# Editing a minibinder against archaeal translation initiation factor 1A

The target is archaeal translation initiation factor 1A, modelled with this sequence: MSRGNSRGPQTHEVRRVRSPRKGEIPGVVEQIMGHGKLKVRCADGKIRLCRIPGKMKKRIWIREGDVVLIKPWAFQSDEKADVIWRYTRTESNYLERRGFLKL

The starting design is a 91-residue minibinder: GGGGPYENEVYIFRFRKGGKTIEFDVKMKDLKKSRKLVVKVLRENRKYARELFNFIKKNLLKIIKRLPKKYKKEKRELRLMIKKAKEAVNQ

The predicted pose of the binder on its target:
Amino acid sequence: MSRGNSRGPQTHEVRRVRSPRKGEIPGVVEQIMGHGKLKVRCADGKIRLCRIPGKMKKRIWIREGDVVLIKPWAFQSDEKADVIWRYTRTESNYLERRGFLKL
Amino acid sequence: GGGGPYENEVYIFRFRKGGKTIEFDVKMKDLKKSRKLVVKVLRENRKYARELFNFIKKNLLKIIKRLPKKYKKEKRELRLMIKKAKEAVNQ
Repeated sequence: MSRGNSRGPQTHEVRRVRSPRKGEIPGVVEQIMGHGKLKVRCADGKIRLCRIPGKMKKRIWIREGDVVLIKPWAFQSDEKADVIWRYTRTESNYLERRGFLKL
Repeated sequence: GGGGPYENEVYIFRFRKGGKTIEFDVKMKDLKKSRKLVVKVLRENRKYARELFNFIKKNLLKIIKRLPKKYKKEKRELRLMIKKAKEAVNQ
């Protein structure tokens, strides 16, 4: 009996998914601008130049097509924001099914 | 890491054993409903109940430890979830 092919993914896991809260907007990365900047098409219909915080740049690699969560700046809130989360595909699919991401 | 609104976090539990996958959510916004779901999942999966409970308890305790002190209500609901899950396994 050949059951040796069941060495798949880990047996148990818990994933924490950060849903958007008030003032936070999901978006899709349209373009990597360099110097820690991204052009993001946000769920509210606006395109923003978004800054990746230094701590995040060291830990997370963001590509075009990635889904991110952004926080608009208090000044120029329609044009500027900070990236506060990068979703994996699994996380973004989950949130879309649950209605938290309207992309 | 990360700060942010703990009440907006969703924890996706995935338990895999014997070719079976058991998946359910604990939603910080609705811990009472999540507790009922956890109990239901344990009752429906008696074959794995002890191991599944241990997995659930371990991770709920991690969530409790992660929450700041001001989330006393959420911590109390999570502890109740552990208690009810244990009762479901012992029945």

The site centres on an exposed target strand, Glu13 to Arg18. The binder's first strand pairs with it, Val10, Ile12 and Arg14 making backbone hydrogen bonds to target Val17, Arg15 and Glu13. The binder's second helix lies over target His12, Val14 and Arg16, while its second strand meets Tyr94 and Arg98 on a target helix.

All structures and effects on binding here come from computer prediction, and none is measured.

## F13V

Binder Phe13, in the first strand, rests against target Val14. Shrinking it to valine is predicted to leave binding about the same. Val13 still reaches Val14, suggesting that the ring is dispensable, and binder Glu23 gains a salt bridge to target Arg97. The edit is not kept.

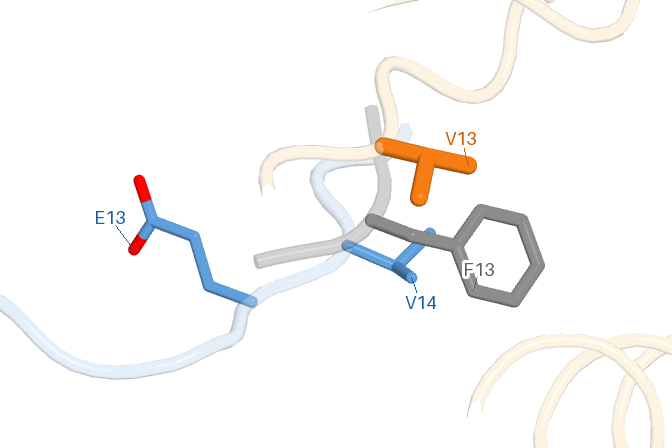
F13V beside target Glu13 and Val14, with the old side chain in gray, the new one in orange and target residues in blue. These views use one predicted model apiece and draw its polar contacts as dashes; the text follows the consensus of the predictions, so the two can differ.

## P5E

Pro5, in the binder's opening loop, only grazes target Arg18 and Arg21. With glutamate here, predicted binding is essentially unchanged, and the starting design stays. Glu5 does form a salt bridge with Arg21, but an ion pair on a loop may scarcely repay the loss of hydration and mobility.

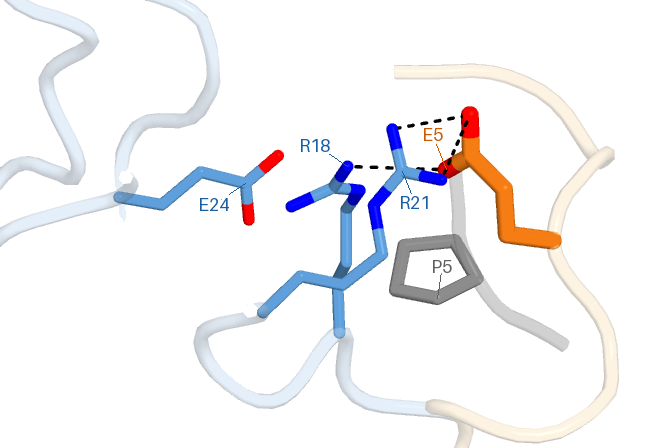
P5E with target Arg18, Arg21 and Glu24.

## P5Y/F13S/R66D

This variant changes binder Pro5 and Phe13 again, along with Arg66, which lies against target Arg16 despite their like charges. Together the edits are predicted to weaken binding. The binder has no reliable placement, so its contacts cannot be read. Serine may cover target Val14 poorly, but its effect is not isolated.

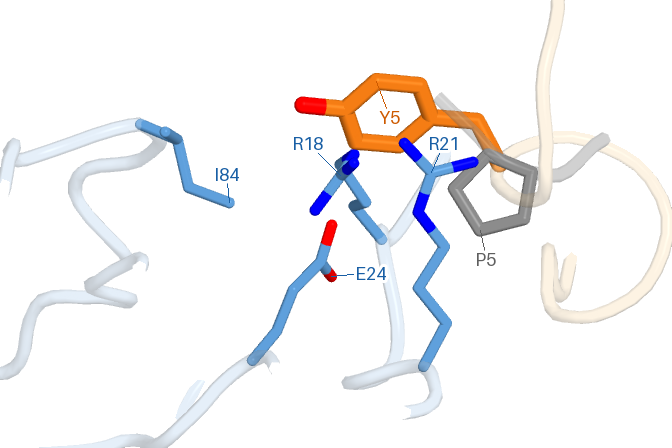
P5Y laid onto the earlier design's pose, near target Arg18, Arg21, Glu24 and Ile84.

## E51Y

Glu51, on the binder's second helix, hydrogen-bonds to target His12. Tyrosine makes no appreciable difference to predicted binding and is not adopted. It finds no lasting contact with the target, so the original hydrogen bond probably contributes little.

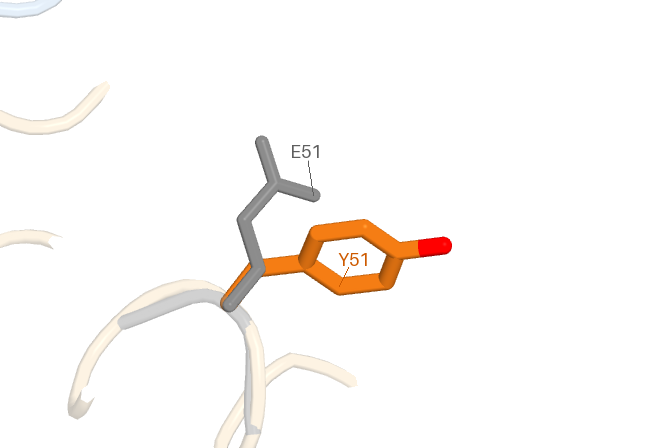
E51Y, with the old binder laid onto the new pose and no target residue close enough to draw.

## I12V/D25V/E51D

Binder Ile12 touches target Val17 and Tyr94, Asp25 hydrogen-bonds to that tyrosine and pairs with target Arg98, and Glu51 reaches target His12. Replacing all three is predicted to impair binding, and the docking becomes uncertain. Trimming Ile12 may leave a hydrophobic gap, though either other edit could contribute.

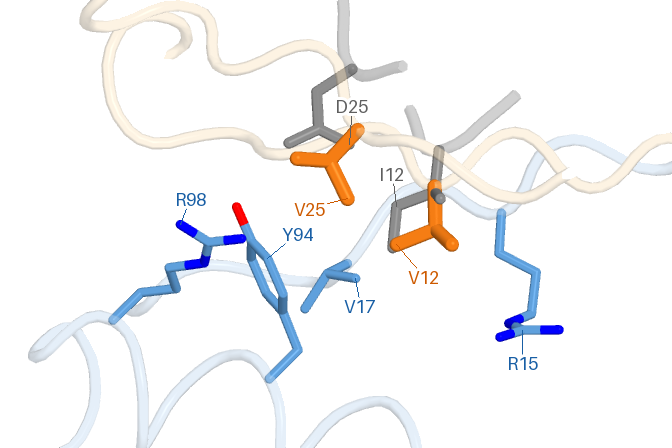
I12V and D25V among target Arg15, Val17, Tyr94 and Arg98.

## V10I/D25P/K27P

Binder Val10 leans on target Tyr94. In the second strand, Asp25 makes its polar contacts with target Tyr94 and Arg98, while Lys27 has no regular partner on the target. The combination is predicted to strengthen binding greatly, and it becomes the best design so far.

Ile10 keeps the backbone pairing and now touches target Val17, Ser19 and Phe100. Pro25 lies against target Tyr94, Arg98 and Phe100, Pro27 also meets Phe100, and binder Glu23 settles against Tyr94. All three new side chains thus converge on a previously unused aromatic ring. Burying it plausibly outweighs the lost polar bonds, although no single edit can take the credit.

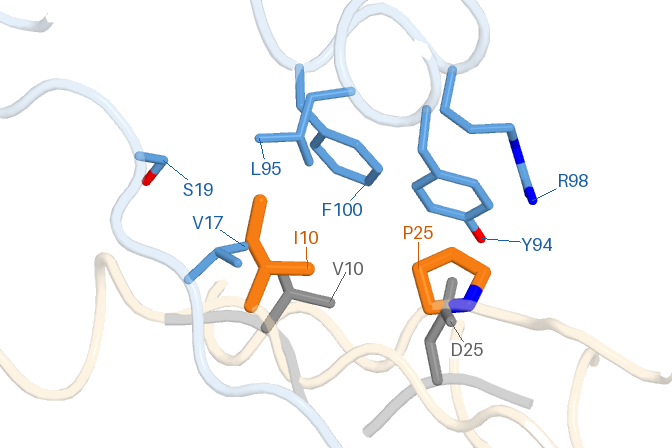
V10I and D25P with target Val17, Ser19, Tyr94, Leu95, Arg98 and Phe100.

## E7D/E23W/L37E

Of these binder residues, only Glu23 consistently touches the target, at Tyr94; Glu7 is in the opening loop and Leu37 in the first helix. The variant is predicted to improve binding, and all three edits are carried forward.

Trp23 spans target Thr90 and Tyr94, Glu37 forms a salt bridge with target Arg98, and Asp7 stays free. Binder Ile12 also gains target Leu95, while Ile10 loses its packing against target Val17. The broad indole and the new charge pair are both plausible contributors.

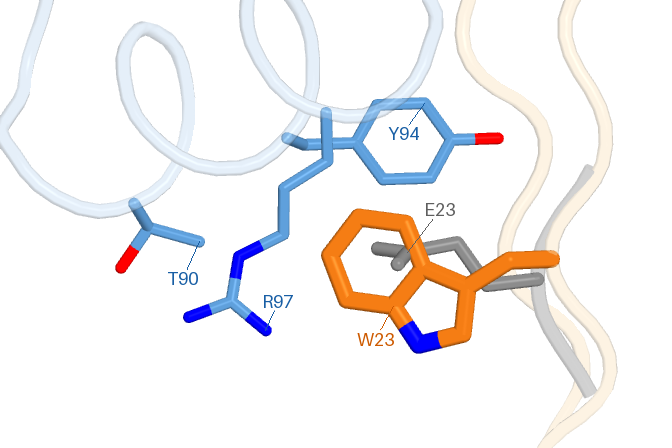
E23W beside target Thr90, Tyr94 and Arg97.

## I10V

Binder Ile10, which touches target Ser19 and Phe100, goes back to valine. Removing this one methyl group is predicted to weaken binding sharply. The backbone bond to target Val17 survives, but both side-chain contacts go. Binder Pro25 also loses target Arg98 and Phe100, and Ile12 loses target Leu95, so isoleucine appears to seat the whole hydrophobic cluster.

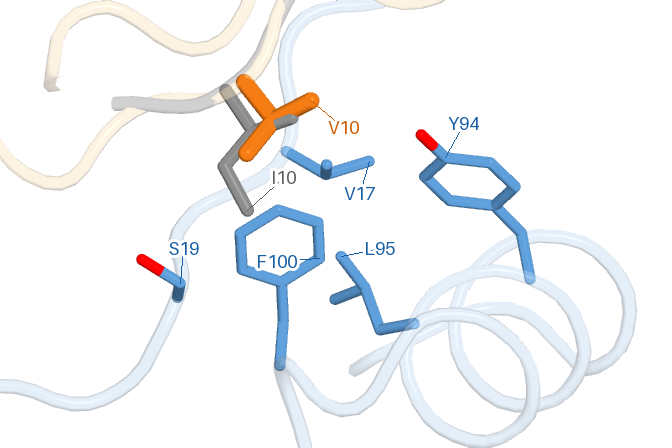
I10V with target Val17, Ser19, Tyr94, Leu95 and Phe100.

## Y11E/F15N/N59Y

Binder Tyr11 lies across target Val14 and Arg16, Phe15 meets target His12, and Asn59 reaches Val14 from the second helix. Predicted binding is much weaker with these edits, and no dependable complex emerges. Making two aromatic residues polar may uncover the target strand, or Tyr59 may crowd it.

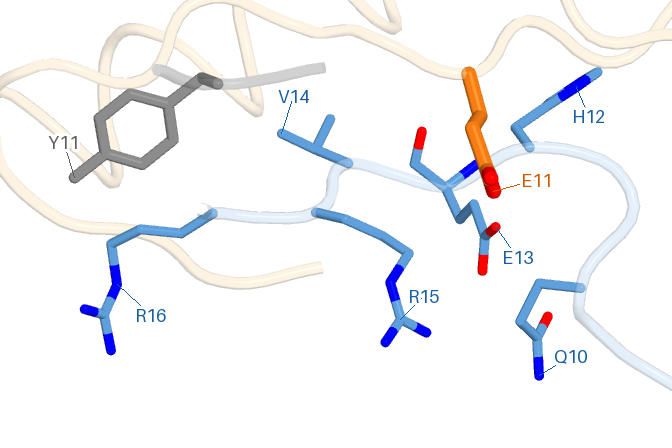
Y11E laid onto the earlier design's pose, alongside target Gln10 and His12 through Arg16.

## N8H/R14N/F15W

Binder Asn8 hydrogen-bonds to target Ser19 and touches Arg21. At the strand's other end, Arg14 forms a salt bridge with target Glu13, and Phe15 contacts target His12. This set is predicted to impair binding.

His8 keeps most of the loop contacts and Trp15 adds a hydrogen bond to His12, but Asn14 holds Glu13 only through the backbone. Binder Ile12 also slips off target Tyr94 and Leu95. The lost salt bridge and looser packing probably outweigh the gains.

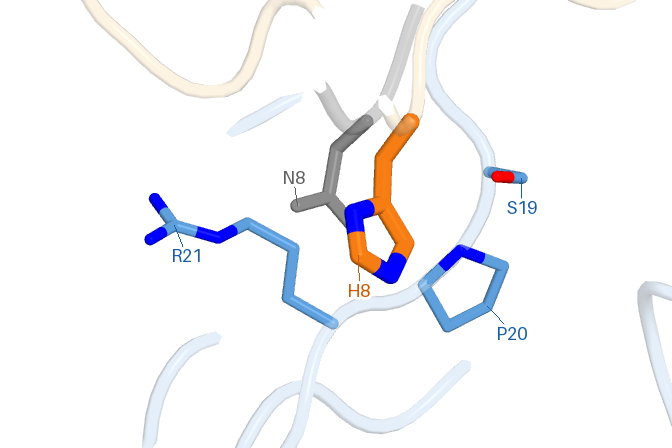
N8H next to target Ser19, Pro20 and Arg21.

## F55K

Phe55 extends from the binder's second helix over target His12, Glu13 and Val14. Lysine here is predicted to weaken binding severely, leaving the binder without a convincing position. The ring likely shields the paired strands from water and may brace the binder's own fold, jobs that suit a flexible, charged side chain poorly.

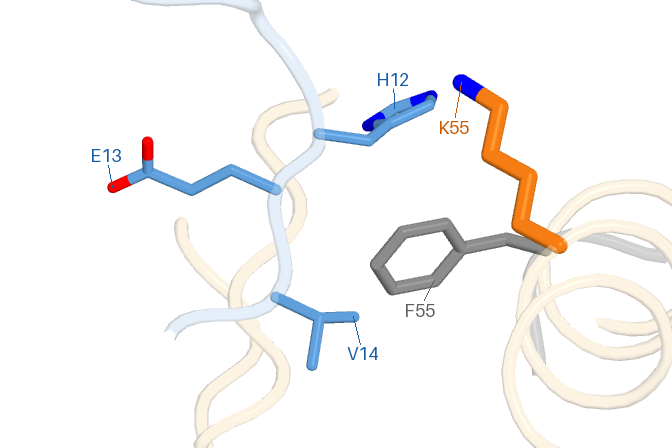
F55K laid onto the earlier design's pose, by target His12, Glu13 and Val14.

## E9I

Binder Glu9 runs alongside target Arg16 and forms a salt bridge with it. A large loss of binding is predicted for isoleucine. Ile9 still touches the arginine but cannot balance its charge, and contacts with target Leu95 and Arg98 loosen elsewhere. The acid may matter especially because binder Arg66 puts another positive charge nearby.

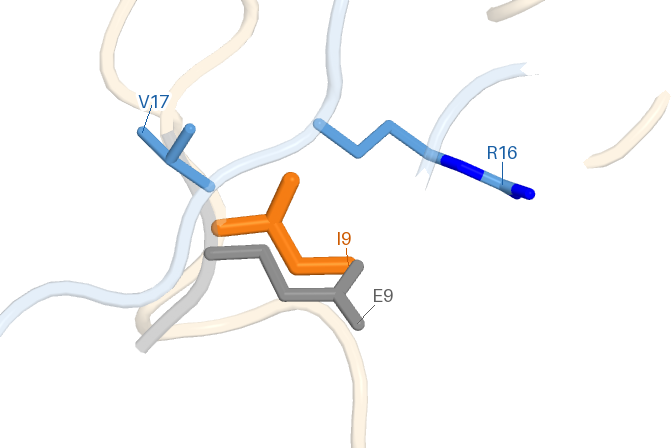
E9I with target Arg16 and Val17.

## D7S/N8D/Y11R

Binder Asp7 has no stable target contact, Asn8 engages target Ser19 and Arg21, and Tyr11 covers target Val14 and Arg16. The three edits are predicted to impair binding greatly.

Ser7 just brushes Ser19, and Asp8 gains a salt bridge to Arg21. Arg11, however, brings a like charge beside target Arg16, which loses its packing with binder Glu9 and Arg66. Repulsion is a likely cause, though not an isolated one.

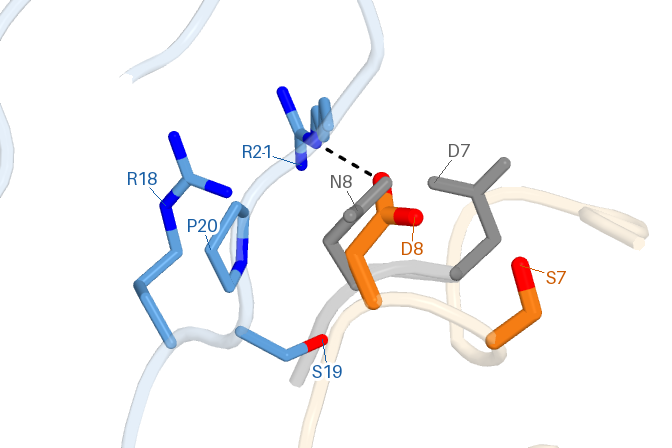
N8D and D7S near target Arg18, Ser19, Pro20 and Arg21.

## I12W/R14N/F24W

Binder Ile12 fits among target Val17, Tyr94 and Leu95, Arg14 pairs with target Glu13, and Phe24 skims target Tyr94 and Arg98. This variant is predicted to bind far more weakly.

Trp12 adds target Arg15, Thr90 and Glu91 but loses Leu95. Trp24 makes no persistent contact, and the salt bridge to Glu13 passes from position 14 to binder Arg16. Binder Asn8 loses its backbone pairing with target Ser19, suggesting that added bulk pries that end of the strand away.

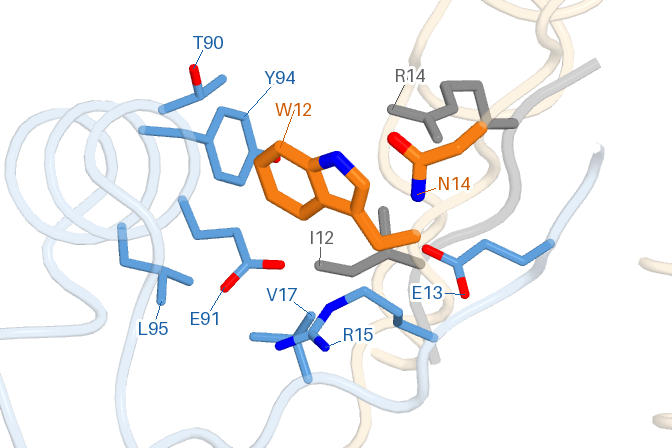
I12W and R14N with target Glu13, Arg15, Val17, Thr90, Glu91, Tyr94 and Leu95.

## I10K/Y11V/R66M

Binder Ile10 contacts target Ser19 and Phe100, while Tyr11 and Arg66 both lie against target Arg16. Changing them is predicted to weaken binding drastically, and the modelled arrangement is too uncertain to interpret. Lysine in the hydrophobic cluster is a reasonable suspect, given how sensitive position 10 is, but the lost tyrosine ring could matter too.

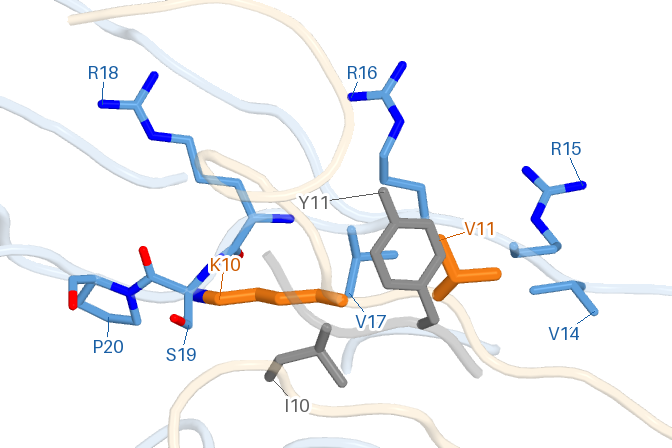
I10K and Y11V laid onto the earlier design's pose, along target Val14 through Pro20.

## R14T/P25F/E37I

Binder Arg14 and Glu37 form salt bridges with target Glu13 and Arg98, and Pro25 nestles against target Arg98 and Phe100. These replacements are predicted to impair binding heavily. Both bridges disappear, Phe25 shifts to target Tyr94, and binder Ile12 loses target Tyr94 and Leu95. Lost charge pairing and a disturbed cluster may share the blame.

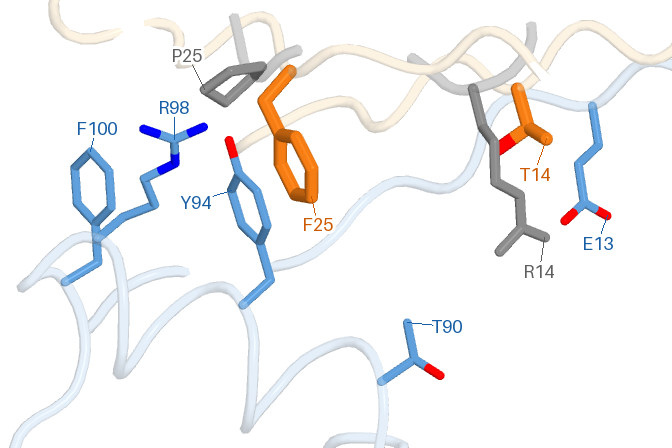
R14T and P25F with target Glu13, Thr90, Tyr94, Arg98 and Phe100.

## E74S

Glu74 sits in the binder's third helix, with no sustained target contact. Serine is predicted to strengthen binding, and the edit is kept. Ser74 does not engage the target either, and binder Asn8 loses a hydrogen bond to the backbone of target Ser19, so the contacts do not explain the gain.

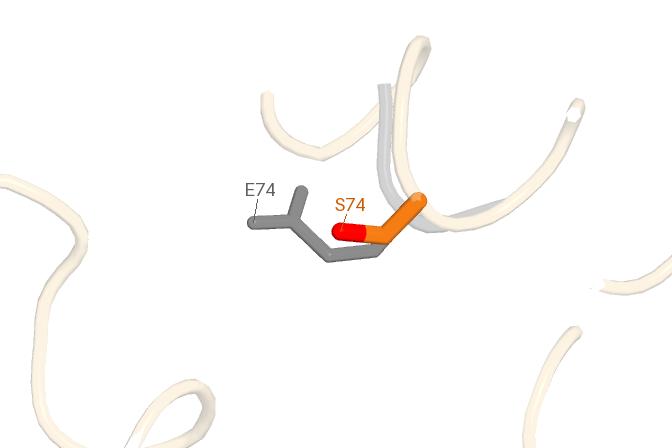
E74S, with no target residue close enough to draw.

## The resulting design

The best design overall carries E7D/V10I/E23W/D25P/K27P/L37E/E74S. Its interface is confidently modelled, and it is predicted to bind far better than the starting design.

Its sequence is: GGGGPYDNEIYIFRFRKGGKTIWFPVPMKDLKKSRKEVVKVLRENRKYARELFNFIKKNLLKIIKRLPKKYKKSKRELRLMIKKAKEAVNQ

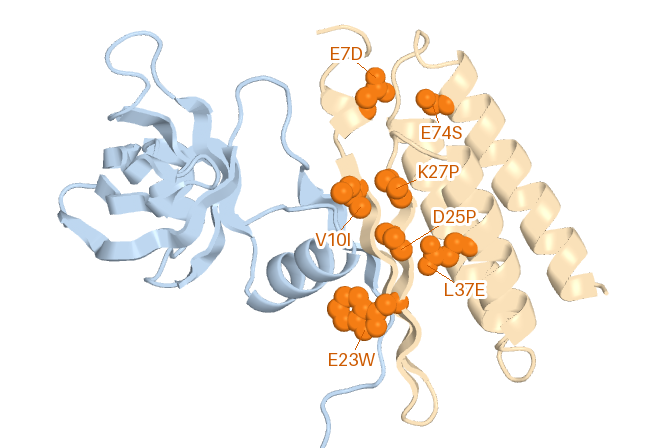
The whole final complex, with the target in pale blue, the binder in pale orange and side chains that differ from the start as orange spheres.

## What this target wants from a binder

The predictions favor a binder strand paired with the target backbone from Glu13 to Ser19, with hydrophobic cover on both faces. Toward the target helix, binder Ile10, Ile12, Trp23, Pro25 and Pro27 cover target Val17, Tyr94, Leu95 and Phe100. Isoleucine at position 10 has direct support, whereas the others are tested only in groups. On the opposite face, the predictions favor Phe55 over target His12 to Val14 and, less certainly, aromatic rings at binder positions 11 and 15. Position 13 tolerates valine, and position 51 tyrosine.

Around this core they favor complementary charges, most clearly binder Glu9 against target Arg16, and more tentatively Arg14 against target Glu13 and Glu37 against target Arg98. An added salt bridge to target Arg21 brings no evident benefit.

The computed results argue against shortening Ile10, putting lysine at position 55 or making position 9 hydrophobic. Grouped edits also caution against charge at binder positions 10 and 11 and large rings at 12 and 25, where new contacts may come at the expense of the strand pairing and the packing around it.